Antibody Fv substitutions against a fibronectin type-III domain-containing protein

The target was a fibronectin type-III domain-containing protein from Flavobacteriaceae.

Target sequence: MKRWILCLSLLCFSCDDITEVEDISEETLVVLAPVNDAVVITNNLTFTWEGVEAAETYHLQIATPNFASAVQIVKDTTLNTTSFATTLNNNSYQWRVRAEKSGYHTTYTTQNFRVEE

Starting Fv, with VH and VL each numbered sequentially: VH: DVQLQESGPSLVKPSQTLSLTCSVTGDSVARGYWSWIRKFPGNRLEYMGYVEDEGETFYNPSLKSRISITRDTSKNQYYLDLNSVTTEDTATYYCANLRPGYWGQGTLVTVSA VL: DIVLTQSPATLSVTPGNSVSLSCRASQSIDGQLHWYQQKSHESPRLLIKYASTLDSGIPSRFRGRGRGTRFRLSINSVETEDFGMYFCQQSDDGPGTFGGGTKLEIK

Nothing here was measured in the laboratory; all structures and binding effects were computational predictions.

1. With the starting Fv as our template, we began with VL p.Ser91Asp in CDR-L3, where the serine's backbone hydrogen-bonded to target Thr77. The takeaway was that predicted binding held steady, so the template stayed. The bond survived, as a backbone contact can. VL Gln32 gained a hydrogen bond to the backbone of target Thr78, perhaps offsetting the loss of VL Asp92's salt bridge with target Lys75.

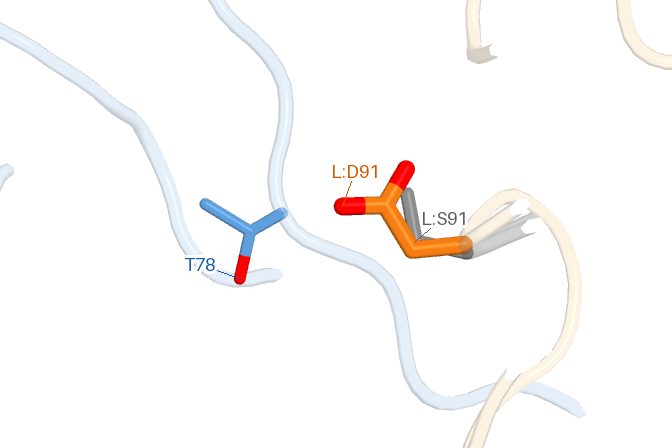
VL p.Ser91Asp is shown with target Thr78, with the old side chain gray, the new one orange and target residues blue. Throughout, dashed lines are the polar contacts of just the one model drawn; the text follows the consensus of the predictions, so the two can differ.

2. Next came VL p.Ile29Asp, at a CDR-L1 position with no steady target contact. This presumably made the binder inferior to the template in predicted binding, and it was dropped. The candidate had no reliable pose. Contacts did not explain this, although a hydrophobic residue here often anchors the loop, a job that suits aspartate poorly.

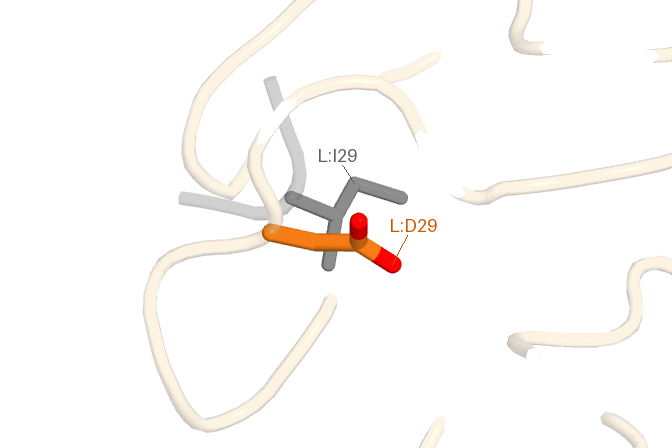
VL p.Ile29Asp is shown, with no target residue close enough to draw.

3. VH p.Tyr50Gln and VH p.Glu54Asp came together in CDR-H2. The tyrosine had hydrogen-bonded to and lain against target Asp76, while the glutamate rested on target His105. Binding with the pair was predicted to worsen, and neither was kept. No dependable pose emerged. Losing the ring or shortening the acid could each have loosened the fit.

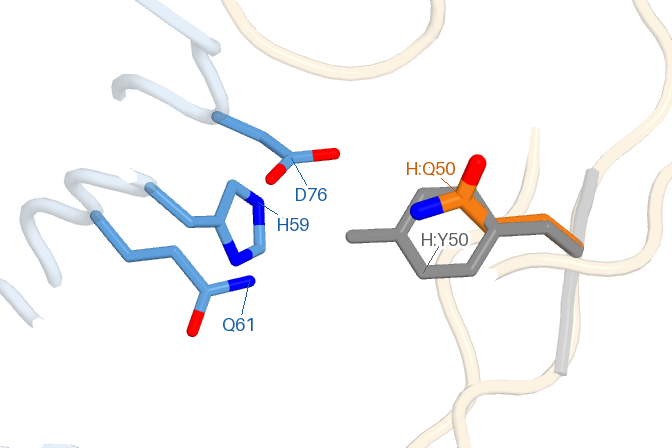
VH p.Tyr50Gln is laid onto the template's pose, with target His59, Gln61 and Asp76.

4. We turned to VH p.Tyr33Leu with VL p.Tyr50Leu. VH Tyr33, in CDR-H1, had hydrogen-bonded to target His59, Arg98 and Glu100. VL Tyr50, in CDR-L2, had bonded to the backbone of target Thr78 and leaned on Leu79 and Asn80. Probably, the model said, the pair left the Fv binding less tightly, so the template stood. The pose was uncertain. Leucine's side chain cannot hydrogen-bond, which may have mattered at either site.

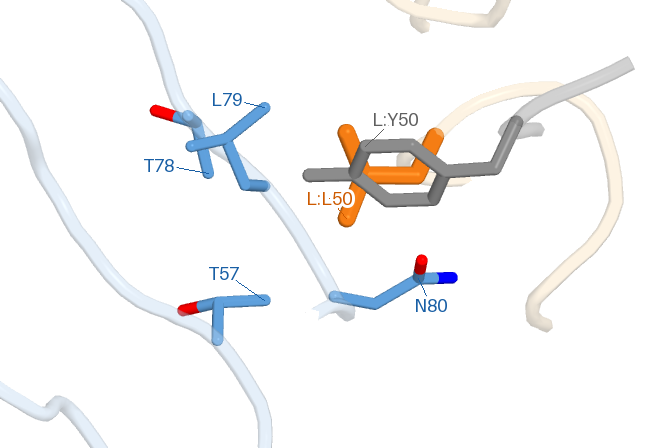
VL p.Tyr50Leu is shown with target Thr57, Thr78, Leu79 and Asn80.

5. This candidate combined VH p.Glu54Lys with VL p.Asp30Glu. The former site had touched target His105; the latter, in CDR-L1, had no regular partner. The takeaway was essentially unchanged predicted binding, and neither was adopted. The lysine made no lasting contact, and the new glutamate only grazed target Ala85. Both positions seemed peripheral, given that even a charge reversal was tolerated.

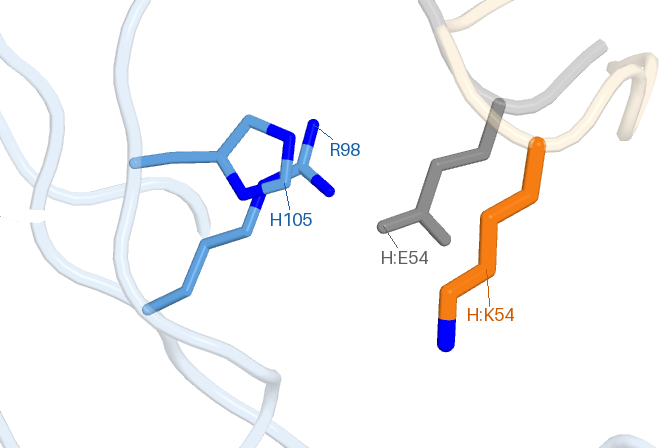
VH p.Glu54Lys is shown with target Arg98 and His105.

6. VH p.Tyr50Ala was paired with VL p.Gly94Val. Both original residues had met target Asp76, the tyrosine through packing and a hydrogen bond, the CDR-L3 glycine only lightly. In modelled binding, the candidate was inferior to the template and was set aside. It could not be placed with confidence. Alanine may have left a gap, or branched valine may have crowded the loop.

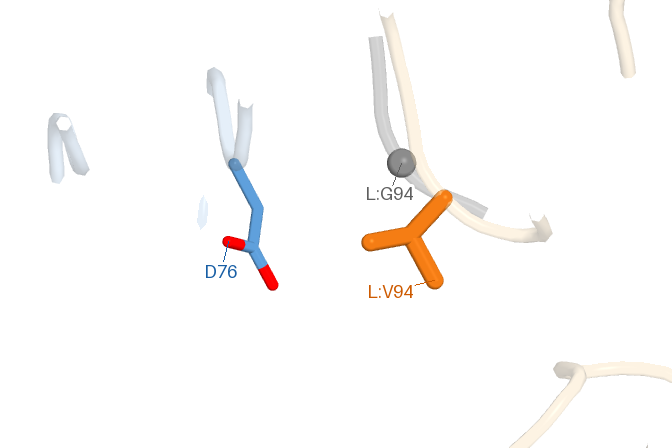
VL p.Gly94Val is shown with target Asp76.

7. Then came VH p.Arg99His in CDR-H3, where the arginine had hydrogen-bonded to and pressed against target Thr78. Binding with histidine was predicted to worsen, so arginine stayed. No trustworthy pose was found. Histidine is shorter and mostly neutral, so the position probably needed arginine's reach, its charge, or both.

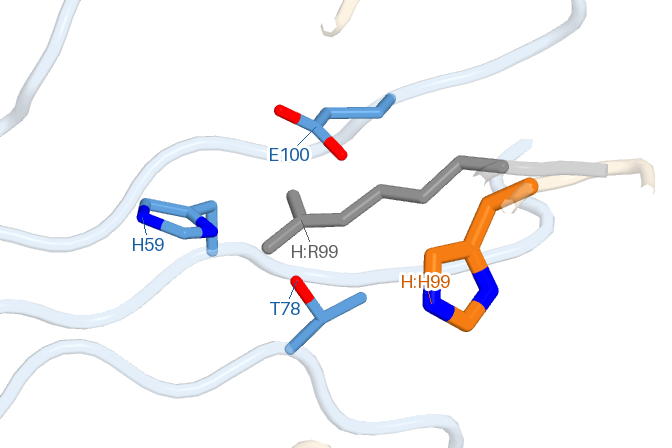
VH p.Arg99His is shown with target His59, Thr78 and Glu100.

8. VH p.Tyr50Arg replaced the ring that lay against target Asp76 and hydrogen-bonded to it. This probably left the Fv binding about as tightly, by the prediction, and the template was retained. Arginine formed a salt bridge with Asp76, while VH Glu52 lost its bridge to target Arg98. A long, positively charged donor apparently could stand in for tyrosine, without net gain.

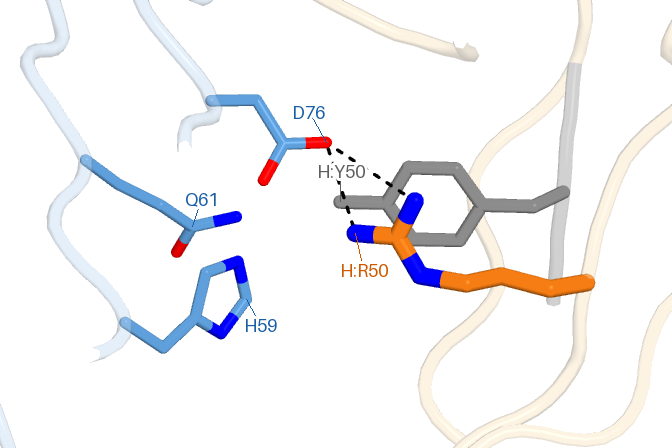
VH p.Tyr50Arg is shown with target His59, Gln61 and Asp76.

9. Next were VL p.Gln32Asp and VL p.Asp93Asn. The CDR-L1 glutamine had rested on target Leu79, and the CDR-L3 aspartate had brushed target Val74, Lys75 and Asp76. The takeaway was that predicted binding deteriorated, and both were discarded. The pose was unresolved. Adding charge beside a leucine or removing an acid near a lysine could each have been responsible.

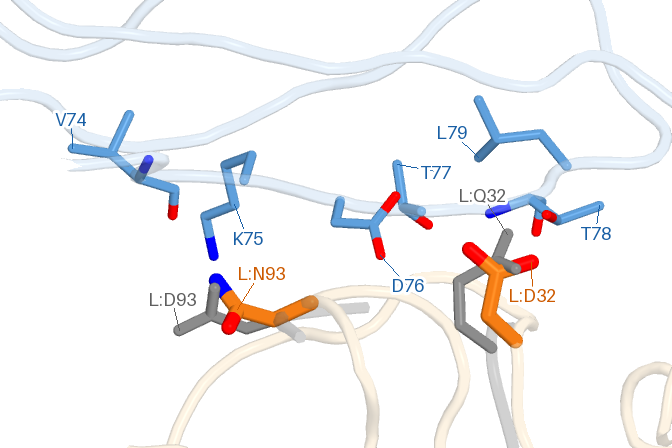
VL p.Asp93Asn and VL p.Gln32Asp are laid onto the template's pose, with the target stretch from Val74 to Leu79.

10. VH p.Tyr33Arg came with VH p.Pro100Arg. The tyrosine had bonded to target His59, Arg98 and Glu100, while the CDR-H3 proline had no steady contact. In predicted binding, the pair made the binder far superior, and this became the template. The pose shifted and VH Arg33 formed a salt bridge with target Asp76, while VH Arg100 found no regular partner. VH Lys64 bonded to the backbone of target Ala70, and VL Gln32 settled against target Thr77.

There were costs: VH Tyr50, Glu52 and Arg99 lost their bonds to target Asp76, Arg98 and Thr78, respectively, and VH Arg99 approached the like-charged Arg98. Better charge pairing or a more flexible CDR-H3 may have outweighed these, but neither substitution was tested alone.

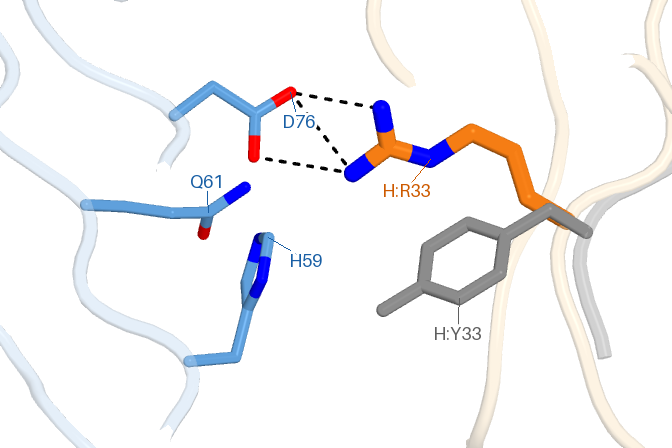
VH p.Tyr33Arg is shown with target His59, Gln61 and Asp76, with the old binder laid onto the new pose.

11. On this template came VH p.Tyr50Leu and VL p.Tyr50His. The VH tyrosine now only skimmed target Gln61 and Asp76, and the VL tyrosine target Thr78. Binding with the pair was predicted to worsen sharply, so both tyrosines stayed. No credible pose remained. Such light contacts hardly explained the drop; one or both rings may have supported the shape of the binding site.

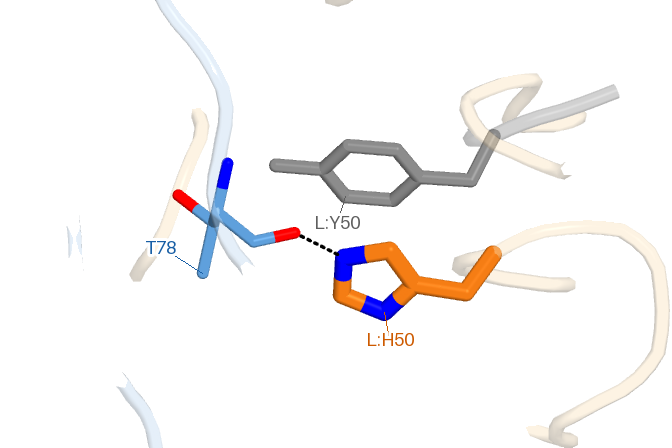
VL p.Tyr50His is shown with target Thr78.

12. VL p.Ser91Gly was joined by VL p.Asp92Asn. The serine had grazed target Asp76; the aspartate had a salt bridge with target Lys75 and a backbone-to-backbone bond with Asp76. The pair probably left modelled binding less tight, and was rejected. In a shifted pose, VL Gly91 bonded through its backbone to target Thr77, and VL Asn92 touched target Phe84. VH Arg33 left Asp76 for target His59, close to target Arg98. The new contacts apparently did not repay the lost salt bridges.

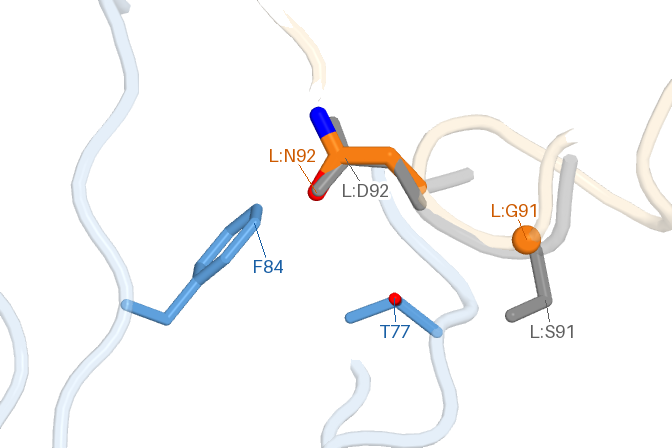
VL p.Asp92Asn and VL p.Ser91Gly are shown with target Thr77 and Phe84, with the old binder laid onto the new pose.

13. VH p.Glu56Ile and VL p.Asp92Gln each replaced an acid, salt-bridged to target Arg96 and Lys75 respectively. The takeaway was a steep deterioration in predicted binding, and the template stood. The model found no convincing placement. Neither newcomer could form a salt bridge, a plausible cause, though the blame could not be divided.

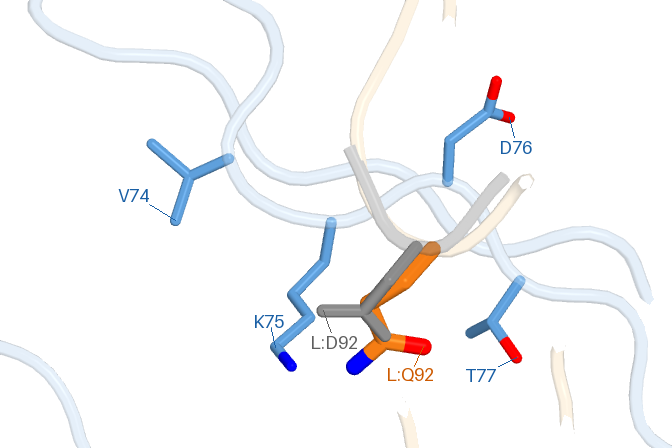
VL p.Asp92Gln is laid onto the template's pose, with target Val74, Lys75, Asp76 and Thr77.

14. VH p.Gly32Asp changed a CDR-H1 residue that had no steady target contact. In computed binding, it made the binder superior, and it joined the template. The aspartate had no steady contact either, but VH Glu52 gained a salt bridge with target Arg96, and VH Phe58 packed against target Ala70 and Gln72. The effect looked indirect, perhaps because replacing glycine restrained the loop.

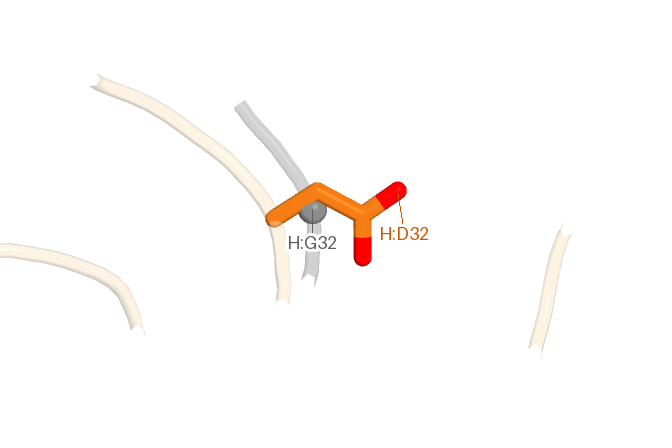
VH p.Gly32Asp is shown, with no target residue near enough to draw.

15. This candidate carried VL p.Ile29Asp and, in CDR-L3, VL p.Gly96Tyr; neither original residue steadily touched the target. Binding was predicted to worsen greatly, and neither was kept. The tyrosine lay against target Asp76 and bonded to its backbone, while VL Asp29 made no lasting contact. As the pose shifted, VH Arg33 traded Asp76 for target His59 and Thr78, and VH Phe58 left target Ala70 and Gln72. Since p.Ile29Asp had fared poorly alone, it may have masked any benefit from the tyrosine.

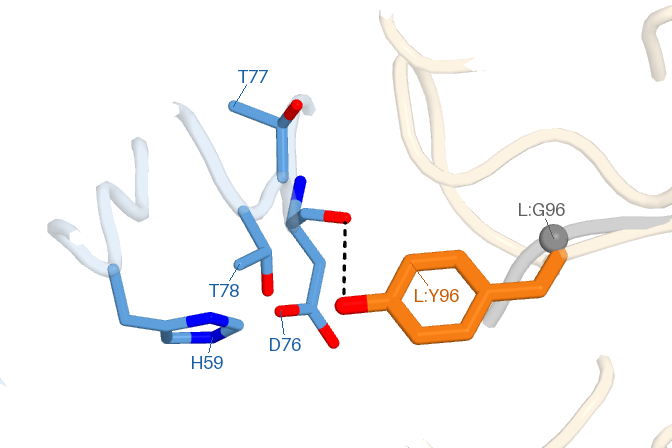
VL p.Gly96Tyr is shown with target His59, Asp76, Thr77 and Thr78, with the old binder laid onto the new pose.

16. VL p.Asp92Tyr replaced the acid that paired with target Lys75 and bonded backbone-to-backbone with Asp76. Probably, the model indicated, it left the Fv binding more tightly, and it became the template. The pose shifted, with the tyrosine against target Phe84, bonded to the backbone of Ala85, and bonded through its own backbone to Thr77. VH Arg31 engaged target Gly103 and Tyr104. VH Arg33 lost Asp76, VH Phe58 lost Ala70 and Gln72, and VH Asp32 neared the like-charged target Glu100. The large ring may have compensated for the lost charge in a way that asparagine and glutamine, in their paired candidates, had not.

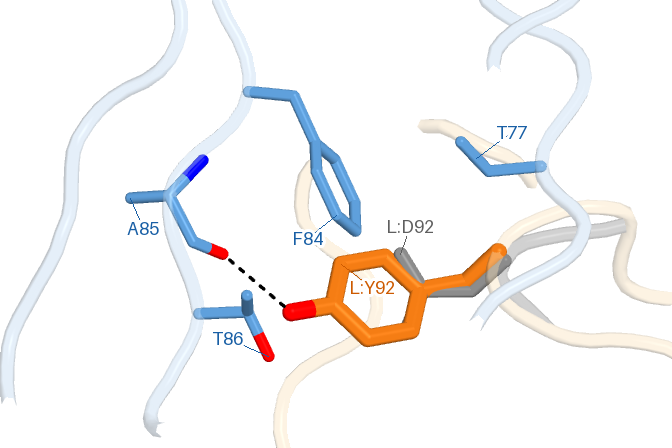
VL p.Asp92Tyr is shown with target Thr77, Phe84, Ala85 and Thr86, with the old binder laid onto the new pose.

17. VH p.Asp27Glu lengthened a CDR-H1 side chain that had just reached target Gly103. The takeaway was that predicted binding held steady, and the template was unchanged. Glutamate hydrogen-bonded to the Gly103 backbone, but a bond at the interface's edge probably gained little over one to water.

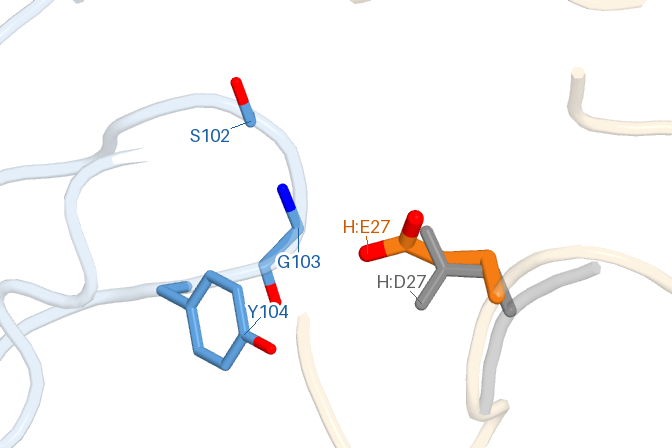
VH p.Asp27Glu is shown with target Ser102, Gly103 and Tyr104.

The best design overall was candidate 16, carrying VH p.Gly32Asp, p.Tyr33Arg and p.Pro100Arg with VL p.Asp92Tyr. It had a confidently modelled interface and was predicted to bind far better than the starting Fv.

Final sequence: VH: DVQLQESGPSLVKPSQTLSLTCSVTGDSVARDRWSWIRKFPGNRLEYMGYVEDEGETFYNPSLKSRISITRDTSKNQYYLDLNSVTTEDTATYYCANLRRGYWGQGTLVTVSA VL: DIVLTQSPATLSVTPGNSVSLSCRASQSIDGQLHWYQQKSHESPRLLIKYASTLDSGIPSRFRGRGRGTRFRLSINSVETEDFGMYFCQQSYDGPGTFGGGTKLEIK

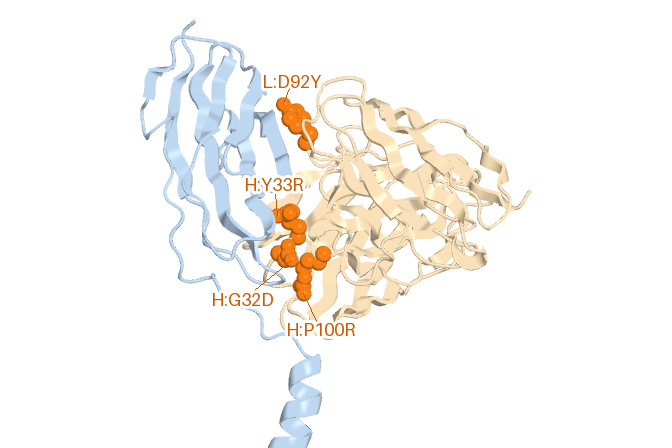
The whole final complex is shown with the target pale blue, the binder pale orange and the side chains that differ from the start as orange spheres.

So what did this target want? Along its Lys75 to Leu79 strand, the predictions favored backbone hydrogen bonds from VL Ser91, Tyr92 and Gly94, an acid at VL 93 for Lys75, and an aromatic at VL 92 reaching target Phe84. VL Gln32 and Tyr50 covered target Thr78 and Leu79. VH Phe58 lay against target Ile73 and Asp76, and that aspartate suited a large hydrogen-bond donor at VH 50, either tyrosine or, in the starting design, arginine.

Elsewhere, the predictions favored complementary charges. The acids at VH 52, 53 and 56 met target Arg96 and Arg98. VH Arg33 and Arg99 paired with target Glu100, and Arg99 also with target Glu56. VH Arg31 and Arg100 touched the target loop from Ser102 to Tyr104, while VH Asp32 seemed to help indirectly.

The predictions argued against aspartate at VL 29 and histidine at VH 99. Less certainly, since these changes came in pairs, they discouraged smaller or aliphatic replacements for either Tyr50, leucine at VH 33, and loss of the acid at VH 56.